The target was a DUF302 domain-containing protein from Advenella.

Target sequence: MLSTFKRILVATSIIGMSILSNSASAQSPHQFKSAYSFEDTVSRLESGIKDKGMSVFAVIDHAEAAKNAGLTMPPTKVIIFGNPKAGTPLMVKYPALALDLPLRVLVNQDQSGVNVIMHPYQTAFNNLQLPVQDGEALGQAEKLVQKLVMQQ

Starting nanobody (VHH), numbered sequentially along the chain: QVQLQESGGGLVQPGGSLRLSCAASGDGYRILIAGWYRQAPGHQRELVAVKISEDFTFYTESVKGRFTISRDNARKMVYLQMNSLKPEDTAVYYCNALFLDLRTPSFPVYDYWGQGTQVTVSS

Predicted structure:
Amino acid sequence: MLSTFKRILVATSIIGMSILSNSASAQSPHQFKSAYSFEDTVSRLESGIKDKGMSVFAVIDHAEAAKNAGLTMPPTKVIIFGNPKAGTPLMVKYPALALDLPLRVLVNQDQSGVNVIMHPYQTAFNNLQLPVQDGEALGQAEKLVQKLVMQQ
Amino acid sequence: QVQLQESGGGLVQPGGSLRLSCAASGDGYRILIAGWYRQAPGHQRELVAVKISEDFTFYTESVKGRFTISRDNARKMVYLQMNSLKPEDTAVYYCNALFLDLRTPSFPVYDYWGQGTQVTVSS
Repeated sequence: MLSTFKRILVATSIIGMSILSNSASAQSPHQFKSAYSFEDTVSRLESGIKDKGMSVFAVIDHAEAAKNAGLTMPPTKVIIFGNPKAGTPLMVKYPALALDLPLRVLVNQDQSGVNVIMHPYQTAFNNLQLPVQDGEALGQAEKLVQKLVMQQ
Repeated sequence: QVQLQESGGGLVQPGGSLRLSCAASGDGYRILIAGWYRQAPGHQRELVAVKISEDFTFYTESVKGRFTISRDNARKMVYLQMNSLKPEDTAVYYCNALFLDLRTPSFPVYDYWGQGTQVTVSS
């Protein structure tokens, strides 16, 4: 009796994992090592984003916020950016996307250097079961970030 | 270099129709997003219509049901069909497009504007 319940549970788990594995498309964060210092990486992103006709809506300085609270952390900034011409129609049609737009890029510094980190736009689209084709411009903006911080 | 050229503006009576055309020139680019904007004297430039994908168009509320944006990718043309025109539609109309550089498709290349075409709706 106990061995029969174990076999059923194991079979259900195996089938469940196989189905989830075949239908799941997990997107890892984009992570790049910058070829530049922390300050130059942030400056190149801000200038390059603006040069391509996009907006920088905010820069969150986590290390400065920590300092103002009497705490210390390594250099850490989040740049919030996008193009309202692409983003606004998306958010009107798909209101829940406003949680994940505009795009965000993290710049942080650790012992190995400067990291540039962002989520693929497909993560939000897939979670909301939206057609990823509607986000092609967001994907091109992500490729711009990579180009701006990688030595070419 | 990519250029956008609008045509089809003019003077029309209220209730009339116009079709604006926007020709994109240049090789090695694909239109990613195309749109129409307008600017009346003393006002800020405002969005009229944008085409995000084949199945995704967006219109400002004041033109919804009267205006239709379309594209001909083979001819690199963007159109705005304007029906049931009203005096408040009087403005300079600008074509706008984001292009993908097919030689370096890693990012949107350019945000281009046309020179504008005048639309005047008056009796």

Every structure and effect described here was computationally predicted, not measured.

## Mutant 1: Ile33→Phe and Leu98→Ile

Combining Ile33→Phe in CDR1 with Leu98→Ile in CDR3 gave a mutant that ranked lower than the starting nanobody, which remained the working design. Ile33 had rested against the target's Ala86, while Leu98 only grazed its Asn83. The mutant could not be placed reliably on the target. The larger ring may have crowded the interface, but neither substitution was tested alone.

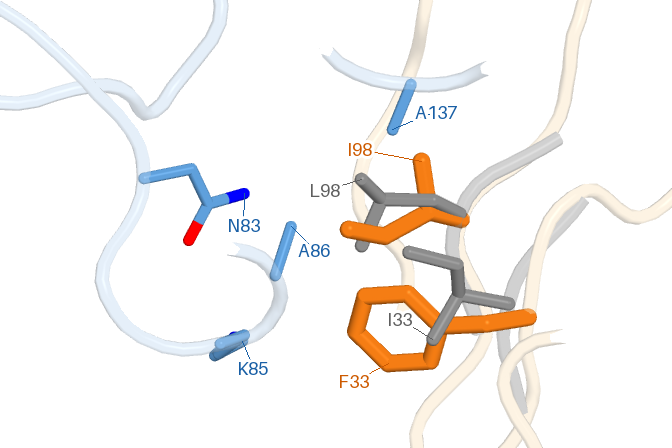
Ile33→Phe and Leu98→Ile laid onto the earlier pose, with old side chains in gray, new ones in orange, and target Asn83, Lys85, Ala86 and Ala137 in blue. Throughout, dashed lines are the polar contacts of just the one model drawn; the text counts only contacts that most of the models share.

## Mutant 2: Leu100→Val

Leu100→Val in CDR3 underperformed in silico. The leucine had leaned on target Gln140, and a shorter side chain may have reached it less well in this background, though the new pose was too uncertain to tell.

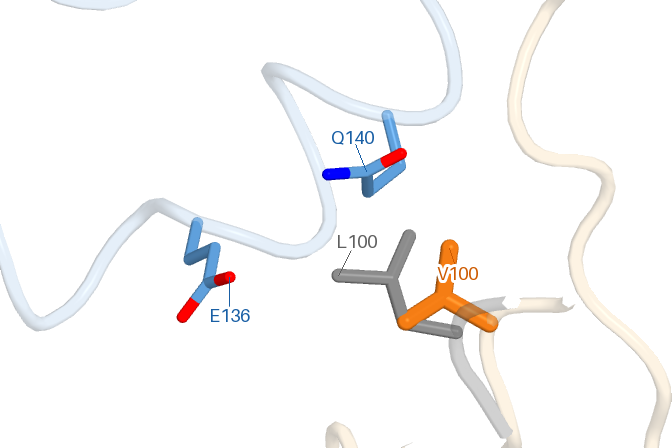
Leu100→Val beside target Glu136 and Gln140.

## Mutant 3: Leu98→Asp

Leu98→Asp in CDR3 came out ahead in the prediction and became part of the working design. Where leucine had hardly met target Asn83, aspartate formed a hydrogen bond with it. A small carboxylate probably suited this polar spot, close to the target's positively charged Lys85, better than a hydrocarbon did.

Elsewhere, binder Leu32, Ile33 and Tyr110 gained contacts with target Gln140, Ala137 and Lys52, respectively, while binder Ile52 lost its contact with target Asp134.

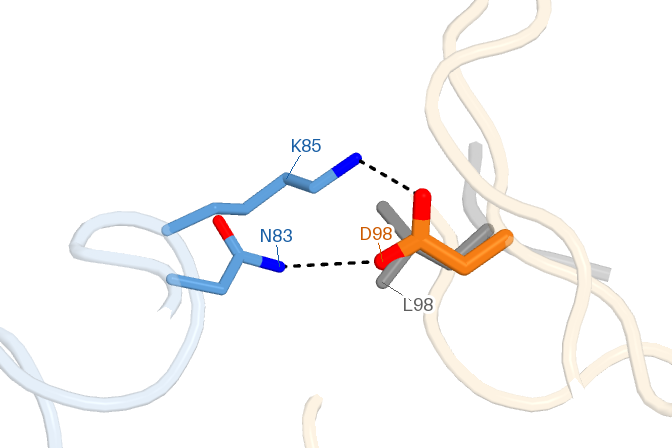
Leu98→Asp with target Asn83 and Lys85.

## Mutant 4: Ser53→Gln

Ser53→Gln in CDR2 was computed to be strongly unfavorable. Serine had made a hydrogen bond to target Asp134, and no dependable complex emerged with glutamine. Although glutamine can also donate hydrogen bonds, it was probably too long for a site fitted to a short hydroxyl.

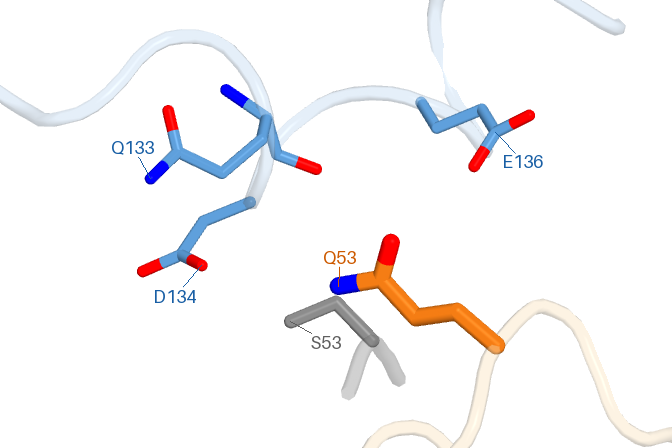
Ser53→Gln near target Gln133, Asp134 and Glu136.

## Mutant 5: Phe58→Pro

With Phe58→Pro in CDR2, the nanobody ranked far lower. The ring had covered target Pro89 and Val92, whereas the mutant had no well-defined binding mode. Proline removes both the aromatic surface and a backbone NH, so lost packing or a distorted strand could have been responsible.

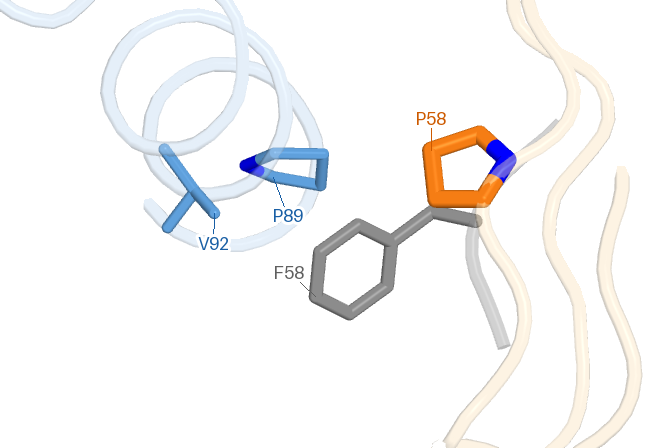
Phe58→Pro opposite target Pro89 and Val92.

## Mutant 6: Asp98→Tyr

Asp98→Tyr in CDR3 came out far behind in the prediction. It removed the carboxylate that had hydrogen-bonded to target Asn83 and left the nanobody's placement uncertain. A bulky, neutral ring was probably a poor match in both size and charge.

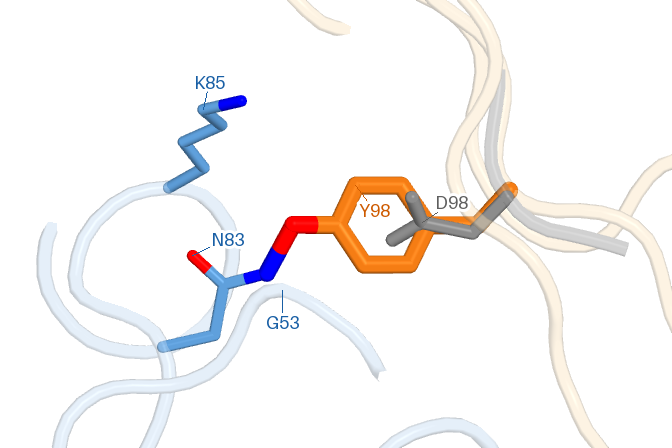
Asp98→Tyr among target Gly53, Asn83 and Lys85.

## Mutant 7: Leu100→Tyr and Asp111→Glu

The CDR3 pair Leu100→Tyr and Asp111→Glu underperformed badly in silico. Leu100 had contacted target Gln140, and Asp111 had formed a salt bridge with target Lys85. Tyrosine added bulk, while glutamate kept the charge but moved it outward. Either could have disturbed the fit, and there was no trustworthy pose to help separate them.

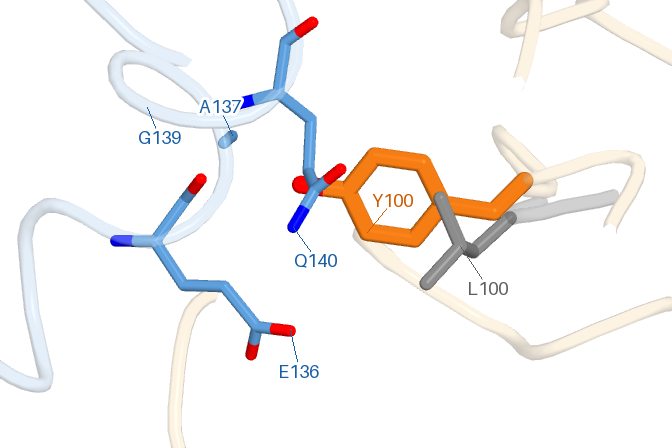
Leu100→Tyr laid onto the earlier pose, near target Glu136, Ala137 and Gln140.

## Mutant 8: Ile52→Gly

The CDR2 mutant Ile52→Gly was expected to be a much weaker binder. Isoleucine had nestled against target Ala86 and Pro89, and the prediction did not settle on a complex without it. Glycine likely left a gap over this nonpolar patch and may also have loosened the loop.

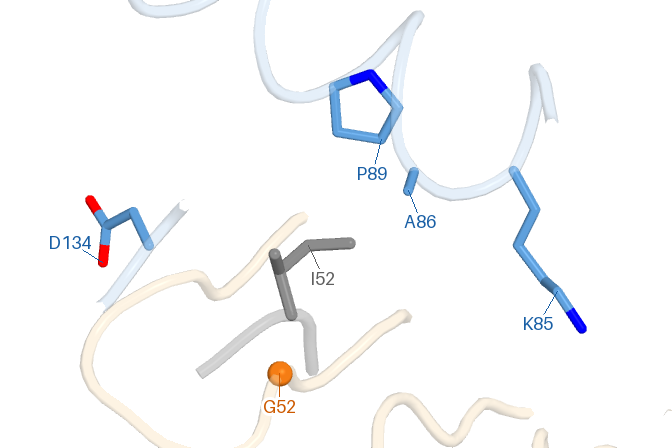
Ile52→Gly laid onto the earlier pose, with target Lys85, Ala86, Pro89 and Asp134.

## Mutant 9: Phe107→Tyr

Phe107→Tyr in CDR3 ranked about level with the working design and was not kept. Both rings lay against target Lys147, so the added hydroxyl seemed to be tolerated without contributing much.

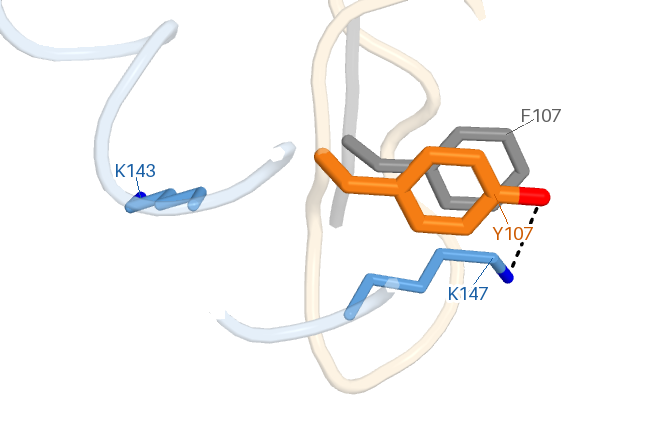
Phe107→Tyr alongside target Lys143 and Lys147.

## Mutant 10: Asp98→Gln

Asp98→Gln in CDR3 ranked far lower. The hydrogen bond from aspartate to target Asn83 gave way to a complex too uncertain to interpret. Since glutamine is polar but longer and uncharged, this position apparently needed aspartate's short reach, its charge, or both.

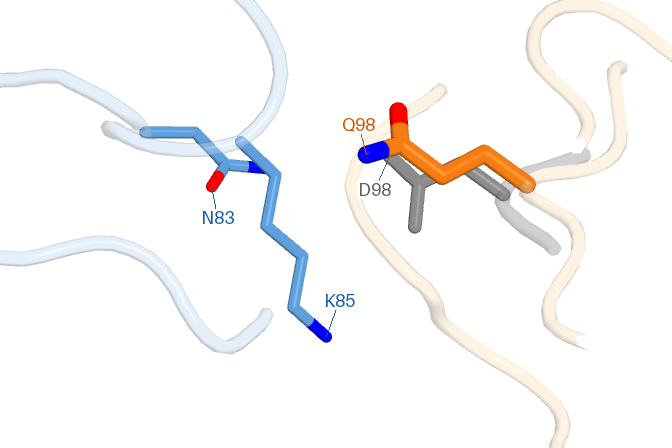
Asp98→Gln next to target Asn83 and Lys85.

## Mutant 11: Asp55→Glu

Asp55→Glu in CDR2 was computed to be roughly neutral, and the working design stayed as it was. Either acid only brushed target Lys93 and Gln133, so the extra length brought no new interaction.

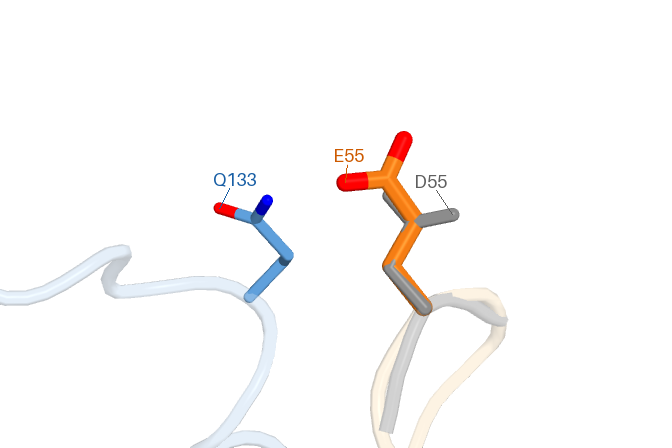
Asp55→Glu near target Gln133.

## Mutant 12: Asp55→Ser and Leu100→Val

Together, Asp55→Ser in CDR2 and Leu100→Val in CDR3 outperformed the working design in silico, and both were carried forward. Position 55 stayed in light contact with target Lys93, but now skimmed target Asp134 instead of Gln133. Val100 sat against target Gln140 as leucine had.

Removing a negative charge near the target's Asp134 may have eased repulsion, which would also explain why glutamate had changed little. Still, serine cannot take sole credit. It was never tested alone, and valine's earlier loss came before the binder acquired Asp98.

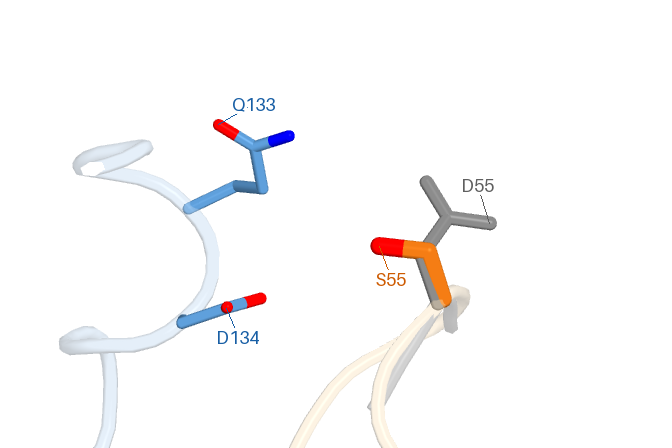
Asp55→Ser beside target Gln133 and Asp134.

## Mutant 13: Ser106→Leu

Ser106→Leu in CDR3 came out behind in the prediction. Serine had scarcely reached target Lys143, whereas leucine settled against target Lys147, and binder Phe56 picked up a contact with target Tyr94. These added contacts did not explain the decline.

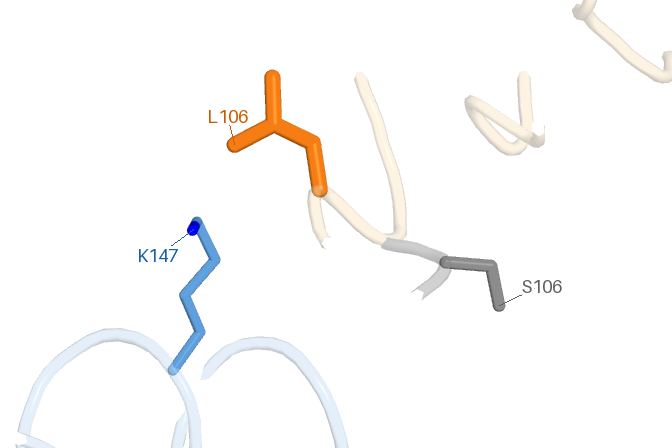
Ser106→Leu by target Lys147, with the old binder laid onto the new pose.

## Mutant 14: Ser53→Asn

A much weaker binder was expected from Ser53→Asn in CDR2. With the serine hydroxyl no longer there to bond to target Asp134, no reliable pose was found. Both amides had now fared poorly here, suggesting that the bond depended on serine's small size and geometry.

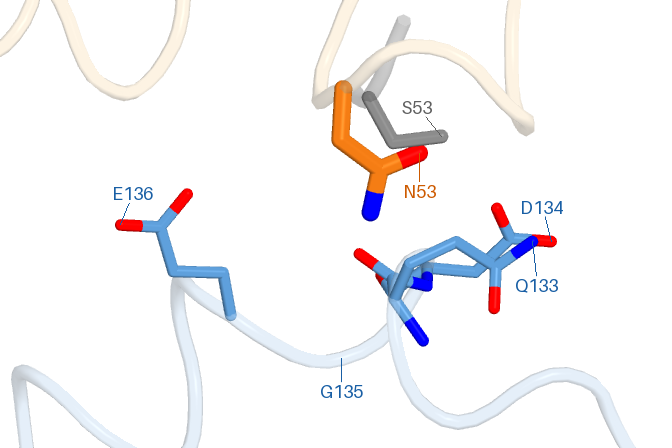
Ser53→Asn laid onto the earlier pose, near target Gln133, Asp134 and Glu136.

## Mutant 15: Phe56→His

Phe56→His in CDR2 was computed to be highly unfavorable. Phenylalanine had sat among target Pro89, Leu90, Lys93 and Asp134, while histidine yielded no convincing arrangement. Its polar ring was probably ill suited to the hydrocarbon surface formed by the proline, the leucine and the stem of the lysine.

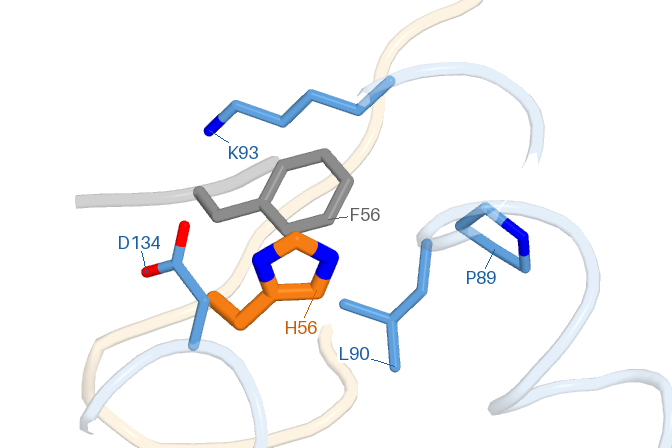
Phe56→His among target Pro89, Leu90, Lys93 and Asp134.

## Mutant 16: Phe56→Ile

Phe56→Ile in CDR2 ranked far higher and entered the working design. Isoleucine kept the contacts with target Pro89, Lys93 and Asp134, and exchanged target Leu90 for Tyr94. Binder Ile52 took over the contact with Leu90, binder Val50 met target Lys85, and binder Ser106 gained a hydrogen bond to target Lys143. Binder Phe58 lost touch with target Val92.

Set beside histidine, this suggested that the site preferred a nonpolar side chain, and that a compact, branched one let its neighbors seat better.

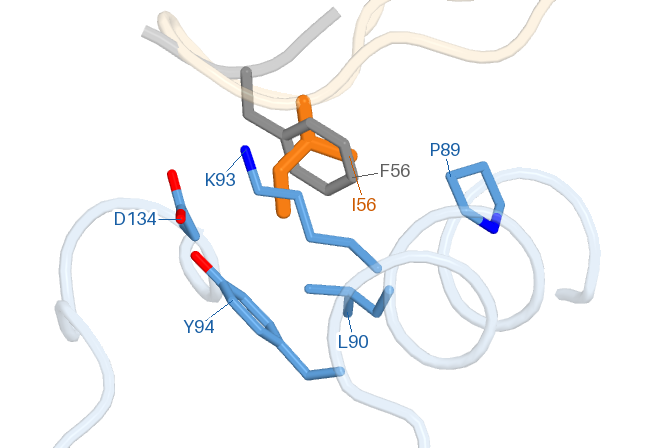
Phe56→Ile with target Pro89, Leu90, Lys93, Tyr94 and Asp134.

## Mutant 17: Val109→Ala and Tyr110→Asp

Val109→Ala with Tyr110→Asp, both in CDR3, underperformed in silico and was dropped. Val109 had made no consistent target contact, while alanine touched target Gln140 and formed a backbone hydrogen bond with it. Asp110 replaced tyrosine's packing against target Lys52 and Met54 with a salt bridge to that lysine, and binder Ser106 lost its bond to target Lys143. The new polar contacts may not have repaid those losses, although the effects of the two substitutions could not be separated.

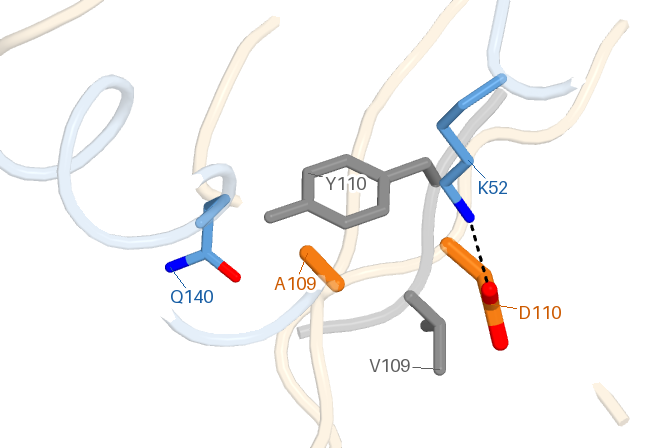
Val109→Ala and Tyr110→Asp near target Lys52 and Gln140, with the old binder laid onto the new pose.

## The final design

Mutant 16 was the best overall and ranked far higher than the starting nanobody. It carried Asp55→Ser, Phe56→Ile, Leu98→Asp and Leu100→Val, and its interface was predicted with confidence.

Final sequence: QVQLQESGGGLVQPGGSLRLSCAASGDGYRILIAGWYRQAPGHQRELVAVKISESITFYTESVKGRFTISRDNARKMVYLQMNSLKPEDTAVYYCNADFVDLRTPSFPVYDYWGQGTQVTVSS

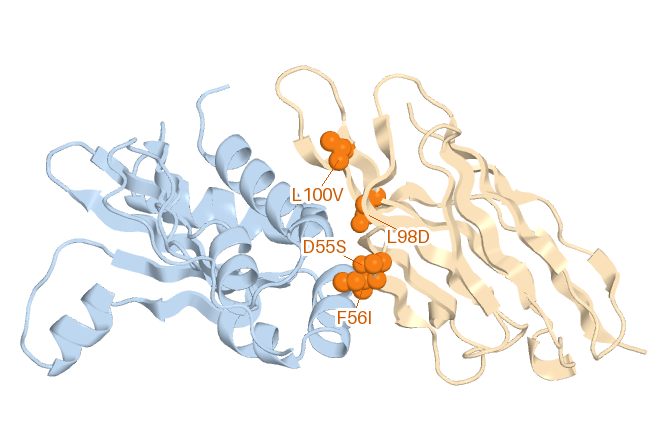
The whole final complex, with the target in pale blue, the binder in pale orange and the substituted side chains as orange spheres.

## What the target wanted

The predictions favored nonpolar CDR2 side chains around target Pro89, supplied by binder Ile52, Ile56 and Phe58. Beside them, small hydroxyl groups suited target Asp134, which accepted hydrogen bonds from both binder Ser53 and Ser55 in the final complex.

In CDR3, the preferred residue at position 98 was a short acid. Asp98 ended up in a salt bridge with target Lys85, which also hydrogen-bonded to binder Asn96. Binder Val100 and Pro108 covered target Gln140, and Ser106 bonded to target Lys143. Aromatic rings lay along the target's lysines, with phenylalanine or tyrosine at binder position 107 against Lys147, and binder Tyr110 against Lys52. From CDR1, Arg30 paired with target Glu136, though it was never varied.

The predictions argued against amides at binder position 53, glycine at 52, histidine at 56, proline at 58, larger neutral residues at 98 and leucine at 106. Extra contacts alone did not ensure a higher rank, and matching each side chain's size and polarity to its patch of the target appeared to matter more.